User: The target is a macro domain-containing protein from Oedothorax gibbosus.

Target sequence: MFATLDKIPTWEEQTREYKKNDILNKKVSIFIGDITTLVVDAIVNSTDSMYSGGGGVDRAIHKAAGNAFDYECKSFGQLNIGQATISGGYNLPAKFVIHTAVPHDHDRKRLEECYWNSLAVALESGASTIAFPCLCTGRFGYPNKDAAHVALRTVRKFLEENESSVDRIVFCIFMPEDVSIYEDLMNFYFPI

Starting binder: VRRLFDEEEVRRLSLEELRERLRSFYEEYREAFRSGDEDGFSLEEFLSSIEELRKRWDELRRR

Co-folded model of the target and the binder:
């Protein structure tokens, strides 16, 4: 049997920490825009433990989802940092909103839990298309590149363990500096 | 959907049944308000029902 070059990986491919995976690569997207416009099963809200709607993406979601959404959010019990819960999407095009309490102290482990637990809650509720904002950046102050590493590494691991249950994960990006960060890191975590 | 659940009935529901009841209520909201057909829909009764189901669901998940 002859070995053709298309079956022999390059040194770069042989040493890459994250290998090309054609199945997983069809399950991730970057979307530059407003997460409240996405027609997906669930969008994730980056919020504090009190569901306050105080700023950033949290405020935008509350405004778009309407008053009944605000009412349901007031009925939540306290959400510990790293935990996630689900609500209806109400006036949003998304069917659900997943609320996760993000760390304020740049705790990498808690941010990993936000991504992991949001995905777990989504699957538990029957959602297979999920959109994430850039969690913990902006008003929460997590350094943007460090946060993107956490996001993409955690999502890659989750997909490796749960690929048949997930149809699409969308990284919804609003800030220009996050666009280039995510484009670069997508090539690292989800190489073509 | 319009009727408040009594406390005993809600207490007997499993976590999965509560999730399904909440999902059903979310679908009813979408049907009534997003389509513009609000006849026979009481927002007050809806929100009260969500509150009762949600309270119990959160209790069970916290364990």
């Amino acid at each position: 049997m002859f070995a053709t070059l298309d079956k022999i990986p390059t040194w770069e491919e042989q040493t890459r920490e994250y290998k090309k995976n054609d199945i997983l690569n069809k399950k991730v997207s970057i979307f530059i825009g407003d997460i409240t416009t996405l027609v997906v099963d669930a969008i994730v809200n980056s919020t504090d433990s009190m569901y306050s709607g105080g700023g950033g993406v949290d405020r935008a979601i509350h405004k778009a989802a309407g008053n009944a959404f605000d009412y349901e959010c007031k009925s939540f019990g306290q959400l510990n940092i790293g935990q996630a819960t689900i609500s209806g999407g109400y006036n949003l095009p998304a069917k659900f909103v997943i609320h996760t309490a993000v760390p304020h102290d740049h705790d990498r482990k808690r941010l990993e839990e936000c991504y992991w637990n949001s995905l777990a809650v989504a699957l538990e509720s029957g959602a297979s298309t999920i959109a994430f904002p850039c969690l913990c950046t902006g008003r929460f102050g997590y350094p943007n590149k460090d946060a993107a590493h956490v996001a993409l590494r955690t999502v890659r691991k989750f997909l490796e363990e749960n690929e048949s249950s997930v149809d699409r994960i969308v990284f919804c990006i609003f800030m220009p500096e996050d666009v280039s960060i995510y484009e670069d890191l997508m090539n690292f975590y989800f190489p073509i | 959907v319009r009727r408040l659940f009594d406390e005993e009935e809600v207490r007997r529901l499993s976590l999965e049944e509560l999730r399904e009841r909440l999902r059903s209520f979310y679908e009813e909201y979408r049907e009534a308000f997003r389509s513009g057909d609000e006849d026979g829909f009481s927002l007050e009764e809806f929100l009260s029902s969500i509150e009762e189901l949600r309270k119990r669901w959160d209790e069970l998940r916290r364990r």

Expert: All structures and outcomes here are computational predictions, not measurements.

User: The first trial makes R23S and R30Q in the binder. True or false: this variant binds less tightly than the starting design.

Expert: False; it is predicted to bind far more tightly. In the binder's second helix, R30 hydrogen-bonds to the backbone of target loop residues L92, P93 and A94. Q30 bonds to the backbone of Y90, L92 and A94 and rests against Y90, while binder R34 gains a bond to P93. Position 23 only grazes target F96 either way. Glutamine's amide, both donor and acceptor, plausibly suits exposed backbone, though neither substitution is isolated. Both enter the baseline, the best design so far.

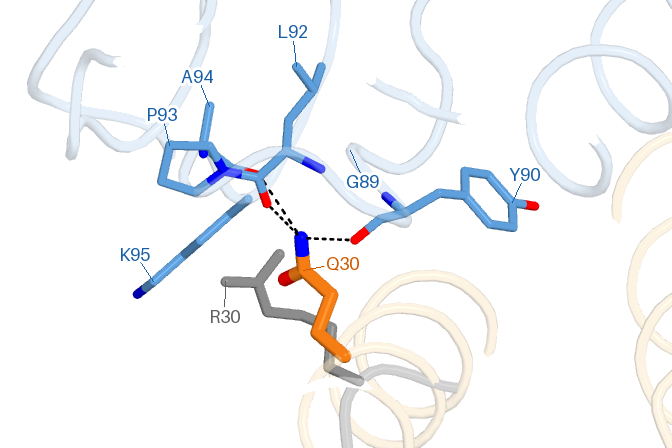
R30Q beside target Y90, L92 and A94, with the old side chain gray, the new one orange and target residues blue. Dashes in these pictures mark polar contacts in a single prediction; the text goes by what most predictions agree on, which may be fewer bonds.

User: Is binding better after W57L and R61K, or not?

Expert: Not better; it is predicted to be about unchanged. In the third helix, L57 gives up tryptophan's contact with target I86, while K61 keeps the salt bridge to target E124. Binder R19 also leaves target S125. This edge seems tolerant, and the baseline stays.

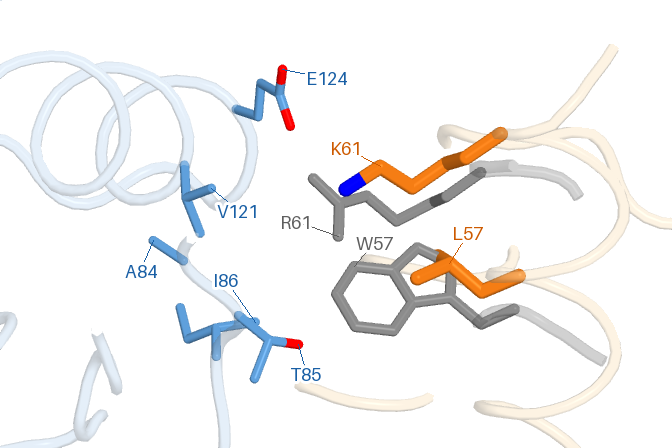
W57L and R61K near target I86 and E124.

User: Would Q30G with R34M likely compromise the binder's hold?

Expert: Yes, likely severely: the model finds no reliable way to place the binder. Neither new residue has a side chain that can replace the bonds from Q30 and R34 to the target's Y90–A94 loop, and glycine may also loosen the helix.

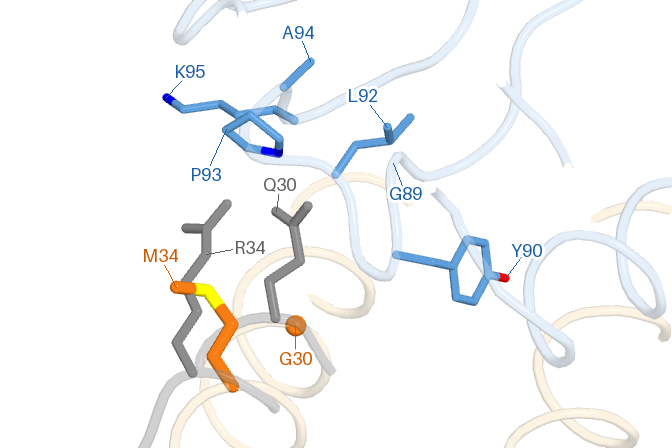
Q30G and R34M, overlaid on the baseline's pose, beside target Y90, L92, P93 and A94.

User: How would binding shift with Y26I and Y29F?

Expert: It would likely weaken greatly, leaving the binding mode uncertain. Binder Y26 hydrogen-bonds to target E72 and lies against S87, G88, Y90 and F96. Binder Y29 touches target A68 and Y90 and bonds to N91. Both hydroxyls and one ring disappear together, so the blame cannot be divided.

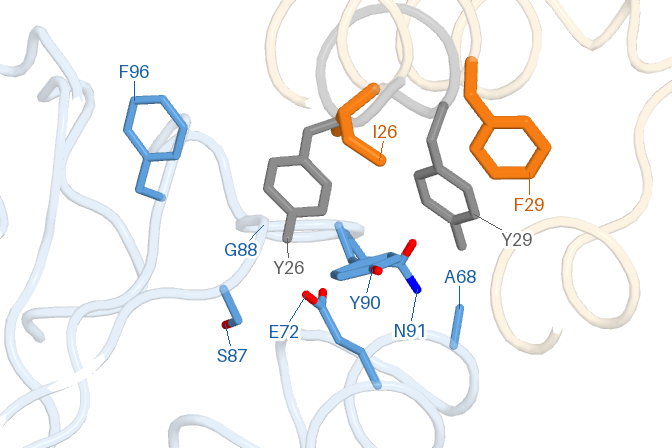
Y26I and Y29F, overlaid on the baseline's pose, among target A68, E72, Y90, N91 and F96.

User: Evaluate F33M with R34E: better binder, worse or equivalent?

Expert: A much worse binder, by prediction. F33 rests on target N91, which methionine hardly reaches. R34's bonds to the target's L92 and P93 backbone vanish, as expected when an acid cannot donate hydrogen bonds to carbonyls. Binder R61 also loses its salt bridge to target E124.

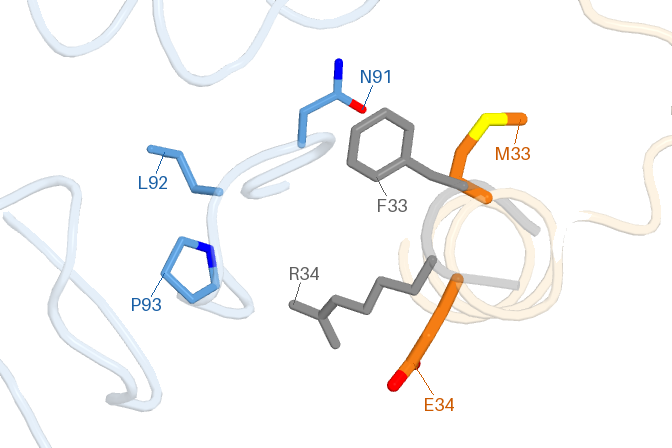
F33M and R34E near target N91, L92 and P93.

User: True or false: the Q30R, L47Q variant binds less tightly than the baseline.

Expert: True, it is predicted to bind less tightly. Arginine resumes its original bonds but gives up target Y90, and binder R34 loses its bond to P93. In the third helix, Q47 touches target Y71 as leucine does, and binder E51 gains a hydrogen bond to Y71. This fits a preference for glutamine at 30, though the more polar residue at 47 may also cost something.

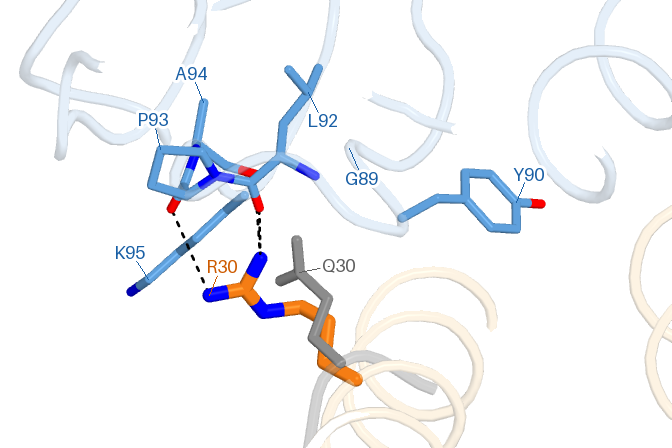
Q30R beside target Y90, L92, P93 and A94.

User: Is binding better after R19I and R54K, or not?

Expert: No, it is predicted to be worse. In the second helix, I19 still touches target S125 but loses arginine's bond to the E124 backbone. In the third, K54 keeps the contact with target F76 and the bonds to T85 and the I86 backbone, and now packs against I86, but loses the salt bridge to E72. Either loss could matter.

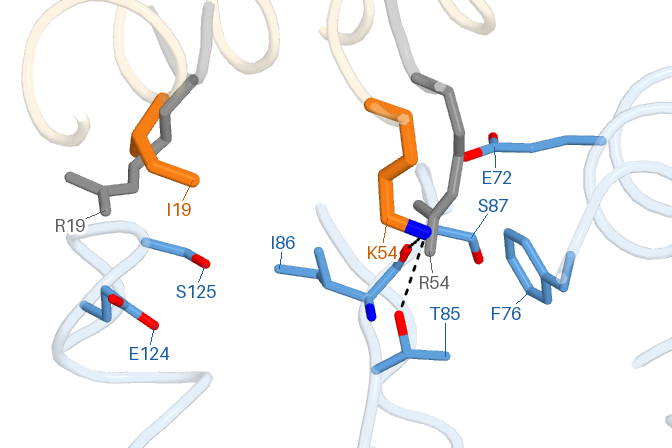
R19I and R54K near target E72, T85, I86, E124 and S125.

User: Would Y29F with Q30A likely compromise the hold?

Expert: Yes, likely badly, with no dependable complex emerging. Phenylalanine lacks the hydroxyl that bonds to target N91, and alanine cannot replace Q30's bonds to the loop backbone. Losing both polar attachments may leave that loop unsecured.

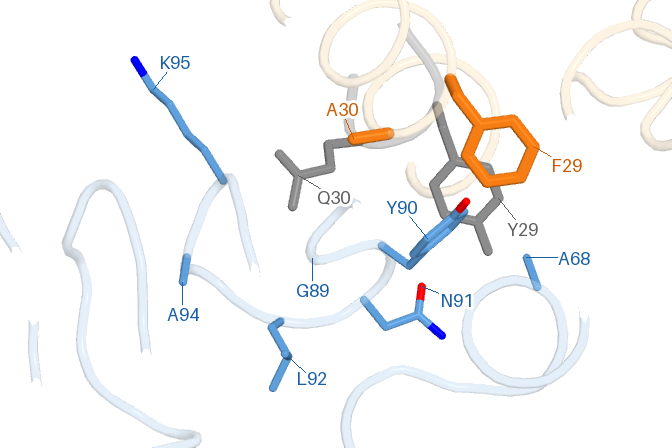
Y29F and Q30A beside target Y90, N91, L92 and A94.

User: How would binding shift with Y26L and R54T?

Expert: It would probably weaken sharply, and the binder's placement becomes unclear. Y26 and R54 both engage target E72. Leucine lacks the ring and hydroxyl, and threonine is probably too short to reach E72 or the target's T85–I86 strand.

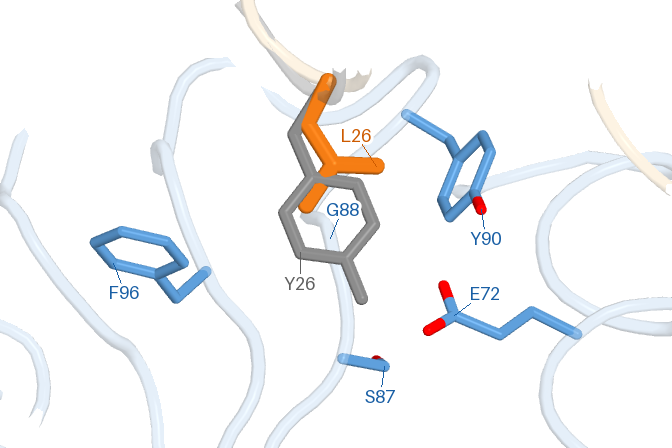
Y26L, overlaid on the baseline's pose, among target E72, S87, G88, Y90 and F96.

User: Evaluate F33Q with R61W: better, worse or equivalent?

Expert: Far worse in the prediction, without a trustworthy arrangement. The binder gives up the ring against target N91 and the charge that pairs with target E124. Either could be responsible, as could tryptophan's bulk.

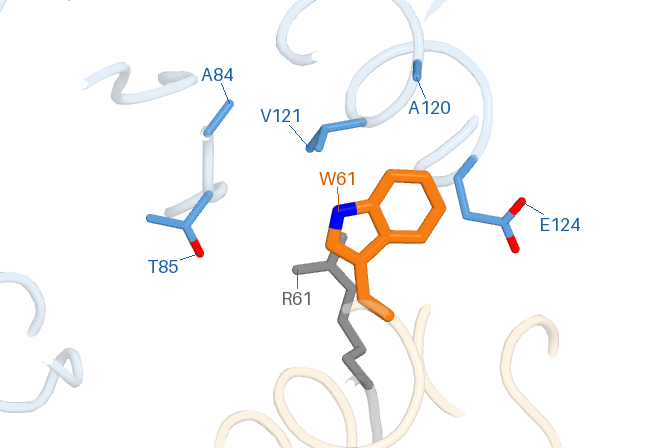
R61W near target V121 and E124.

User: True or false: the E51K, R54K variant binds less tightly than the baseline.

Expert: False; tighter binding is predicted. K54 again loses target E72 while holding F76, T85 and I86, and position 51 only brushes target S75 either way. Binder L43 now meets target A68 and Y71, and binder L47 meets E72, although the bonds from Y29 to target N91 and from R34 to target L92 disappear. Reversing the charge at 51 may suit the acidic E72 and help the third helix settle, but this is not isolated. Both substitutions join the baseline.

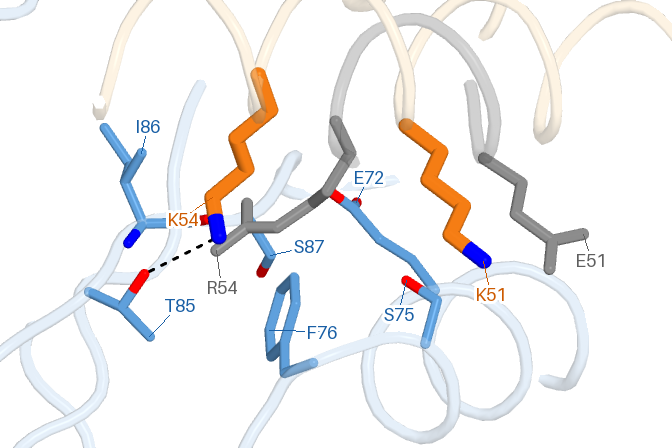
E51K and R54K near target E72, S75, F76, T85 and I86.

User: Is binding better after F33M alone, or not?

Expert: No, the prediction is worse. Methionine again scarcely touches target N91, and added contact between binder R61 and target E124 does not compensate. A flat ring seems to cover N91 better than a flexible chain.

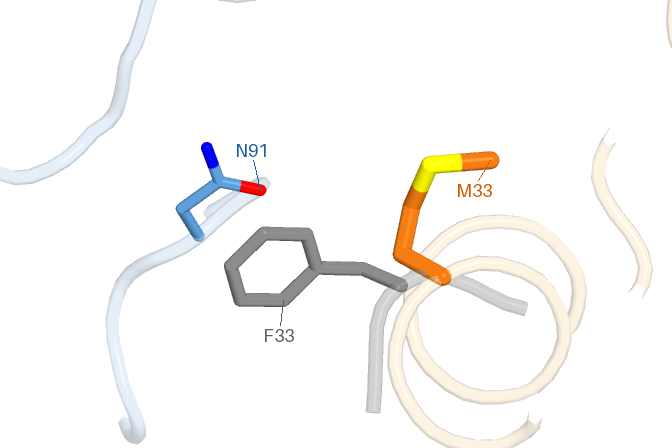
F33M beside target N91.

User: Would Q30F likely compromise the hold?

Expert: Yes, likely drastically; no convincing complex forms in the model. A bulky nonpolar ring cannot make glutamine's bonds to the backbone of target Y90, L92 and A94. This single substitution suggests that the loop needs a polar partner here.

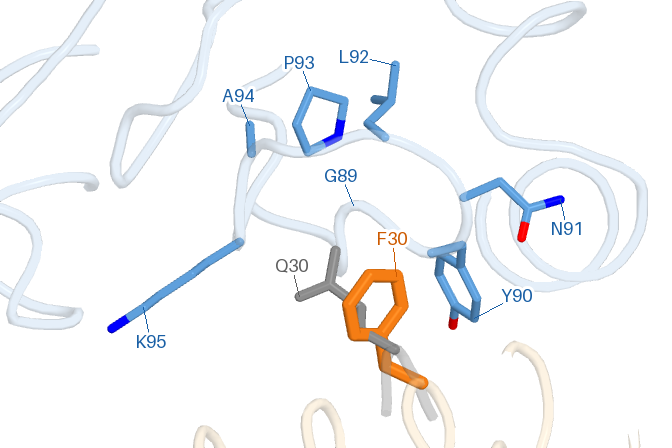
Q30F beside target Y90, L92 and A94.

User: How would binding shift with E38F?

Expert: It would probably strengthen. Position 38 lies in a binder loop, and neither residue makes lasting contact with the target, so the contacts do not explain the gain. E38F joins the baseline.

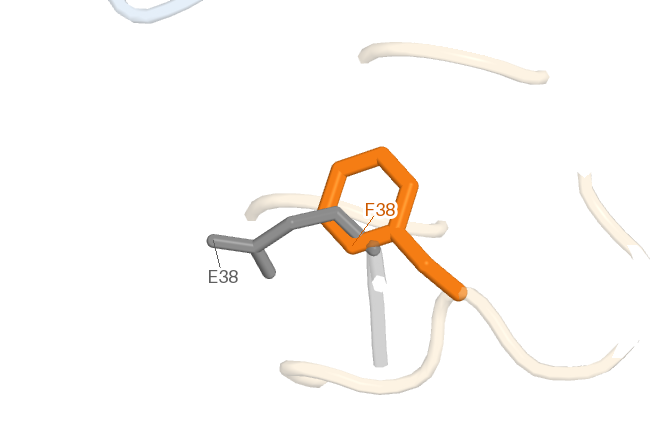
E38F, with no target residue close enough to be drawn.

User: Evaluate R19I with L43M: better, worse or equivalent?

Expert: Much worse, as predicted, with the binder's position unresolved. In the baseline, R19 touches target S125, and L43 in the third helix sits against target A68 and Y71. Methionine is also hydrophobic but differently shaped, and the pair does not show which substitution hurts.

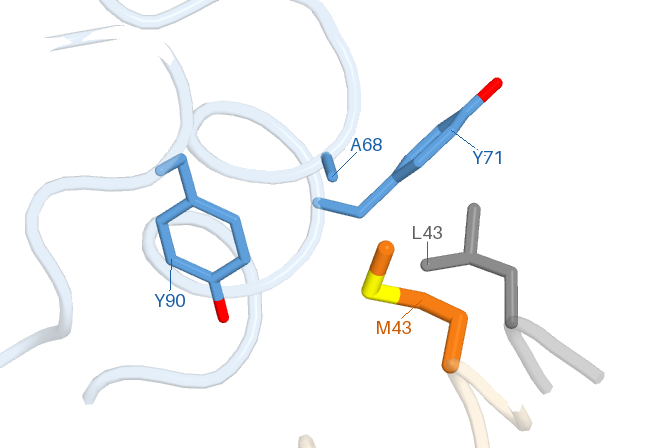
L43M, overlaid on the baseline's pose, near target A68, Y71 and Y90.

User: True or false: R19I alone binds less tightly than the baseline.

Expert: True, it is predicted to bind far less tightly, again without a credible pose. R19's contact with target S125 hardly explains so large a drop; its charge near E124 or its role in the binder's fold may matter. R19I could therefore account for both earlier setbacks that include it.

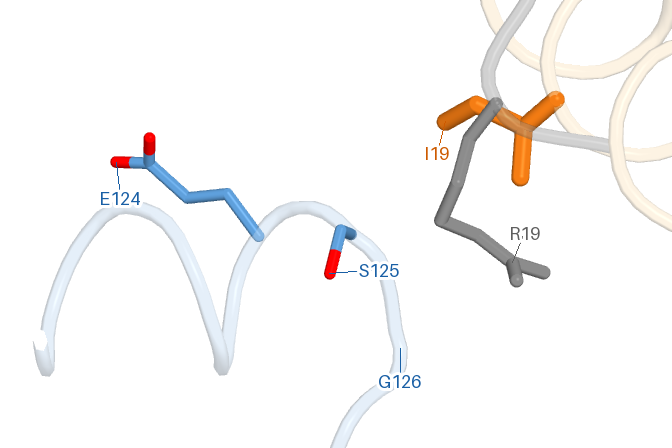
R19I, overlaid on the baseline's pose, near target E124, S125 and G126.

User: Which design is best overall?

Expert: The one carrying R23S, R30Q, E38F, E51K and R54K. It is predicted to bind far better than the start, with a confidently modelled interface.

Final binder: VRRLFDEEEVRRLSLEELRERLSSFYEEYQEAFRSGDFDGFSLEEFLSSIKELKKRWDELRRR

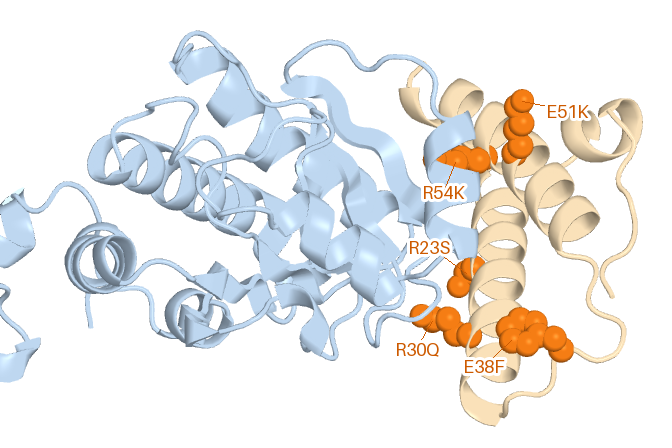
The whole final complex, with the target pale blue, the binder pale orange and side chains that differ from the start as orange spheres.

User: What does this target want from a binder?

Expert: The predictions favor a second helix that secures the target's Y90–A94 loop, with glutamine at 30 bonding to its backbone and a ring at 33 against N91. They favor keeping Y26 between target E72 and Y90, Y29 against A68 and Y90, and R34 near the loop, though these are only changed in pairs.

In the third helix, the favored design sets hydrophobic L43, F46, L47 and I50 against target A68, Y71, E72 and Y90. A long, positive side chain at 54 bonds to target T85 and I86, and another at 61 pairs with E124, while 57 appears to tolerate leucine. K51 with K54 is favored, as is F38 for reasons the contacts leave open.

The clearest substitutions to avoid are R19I, Q30F and F33M, each predicted to weaken binding on its own. Pairs that remove the tyrosine at 26 or 29, or the arginine at 34, also fare poorly.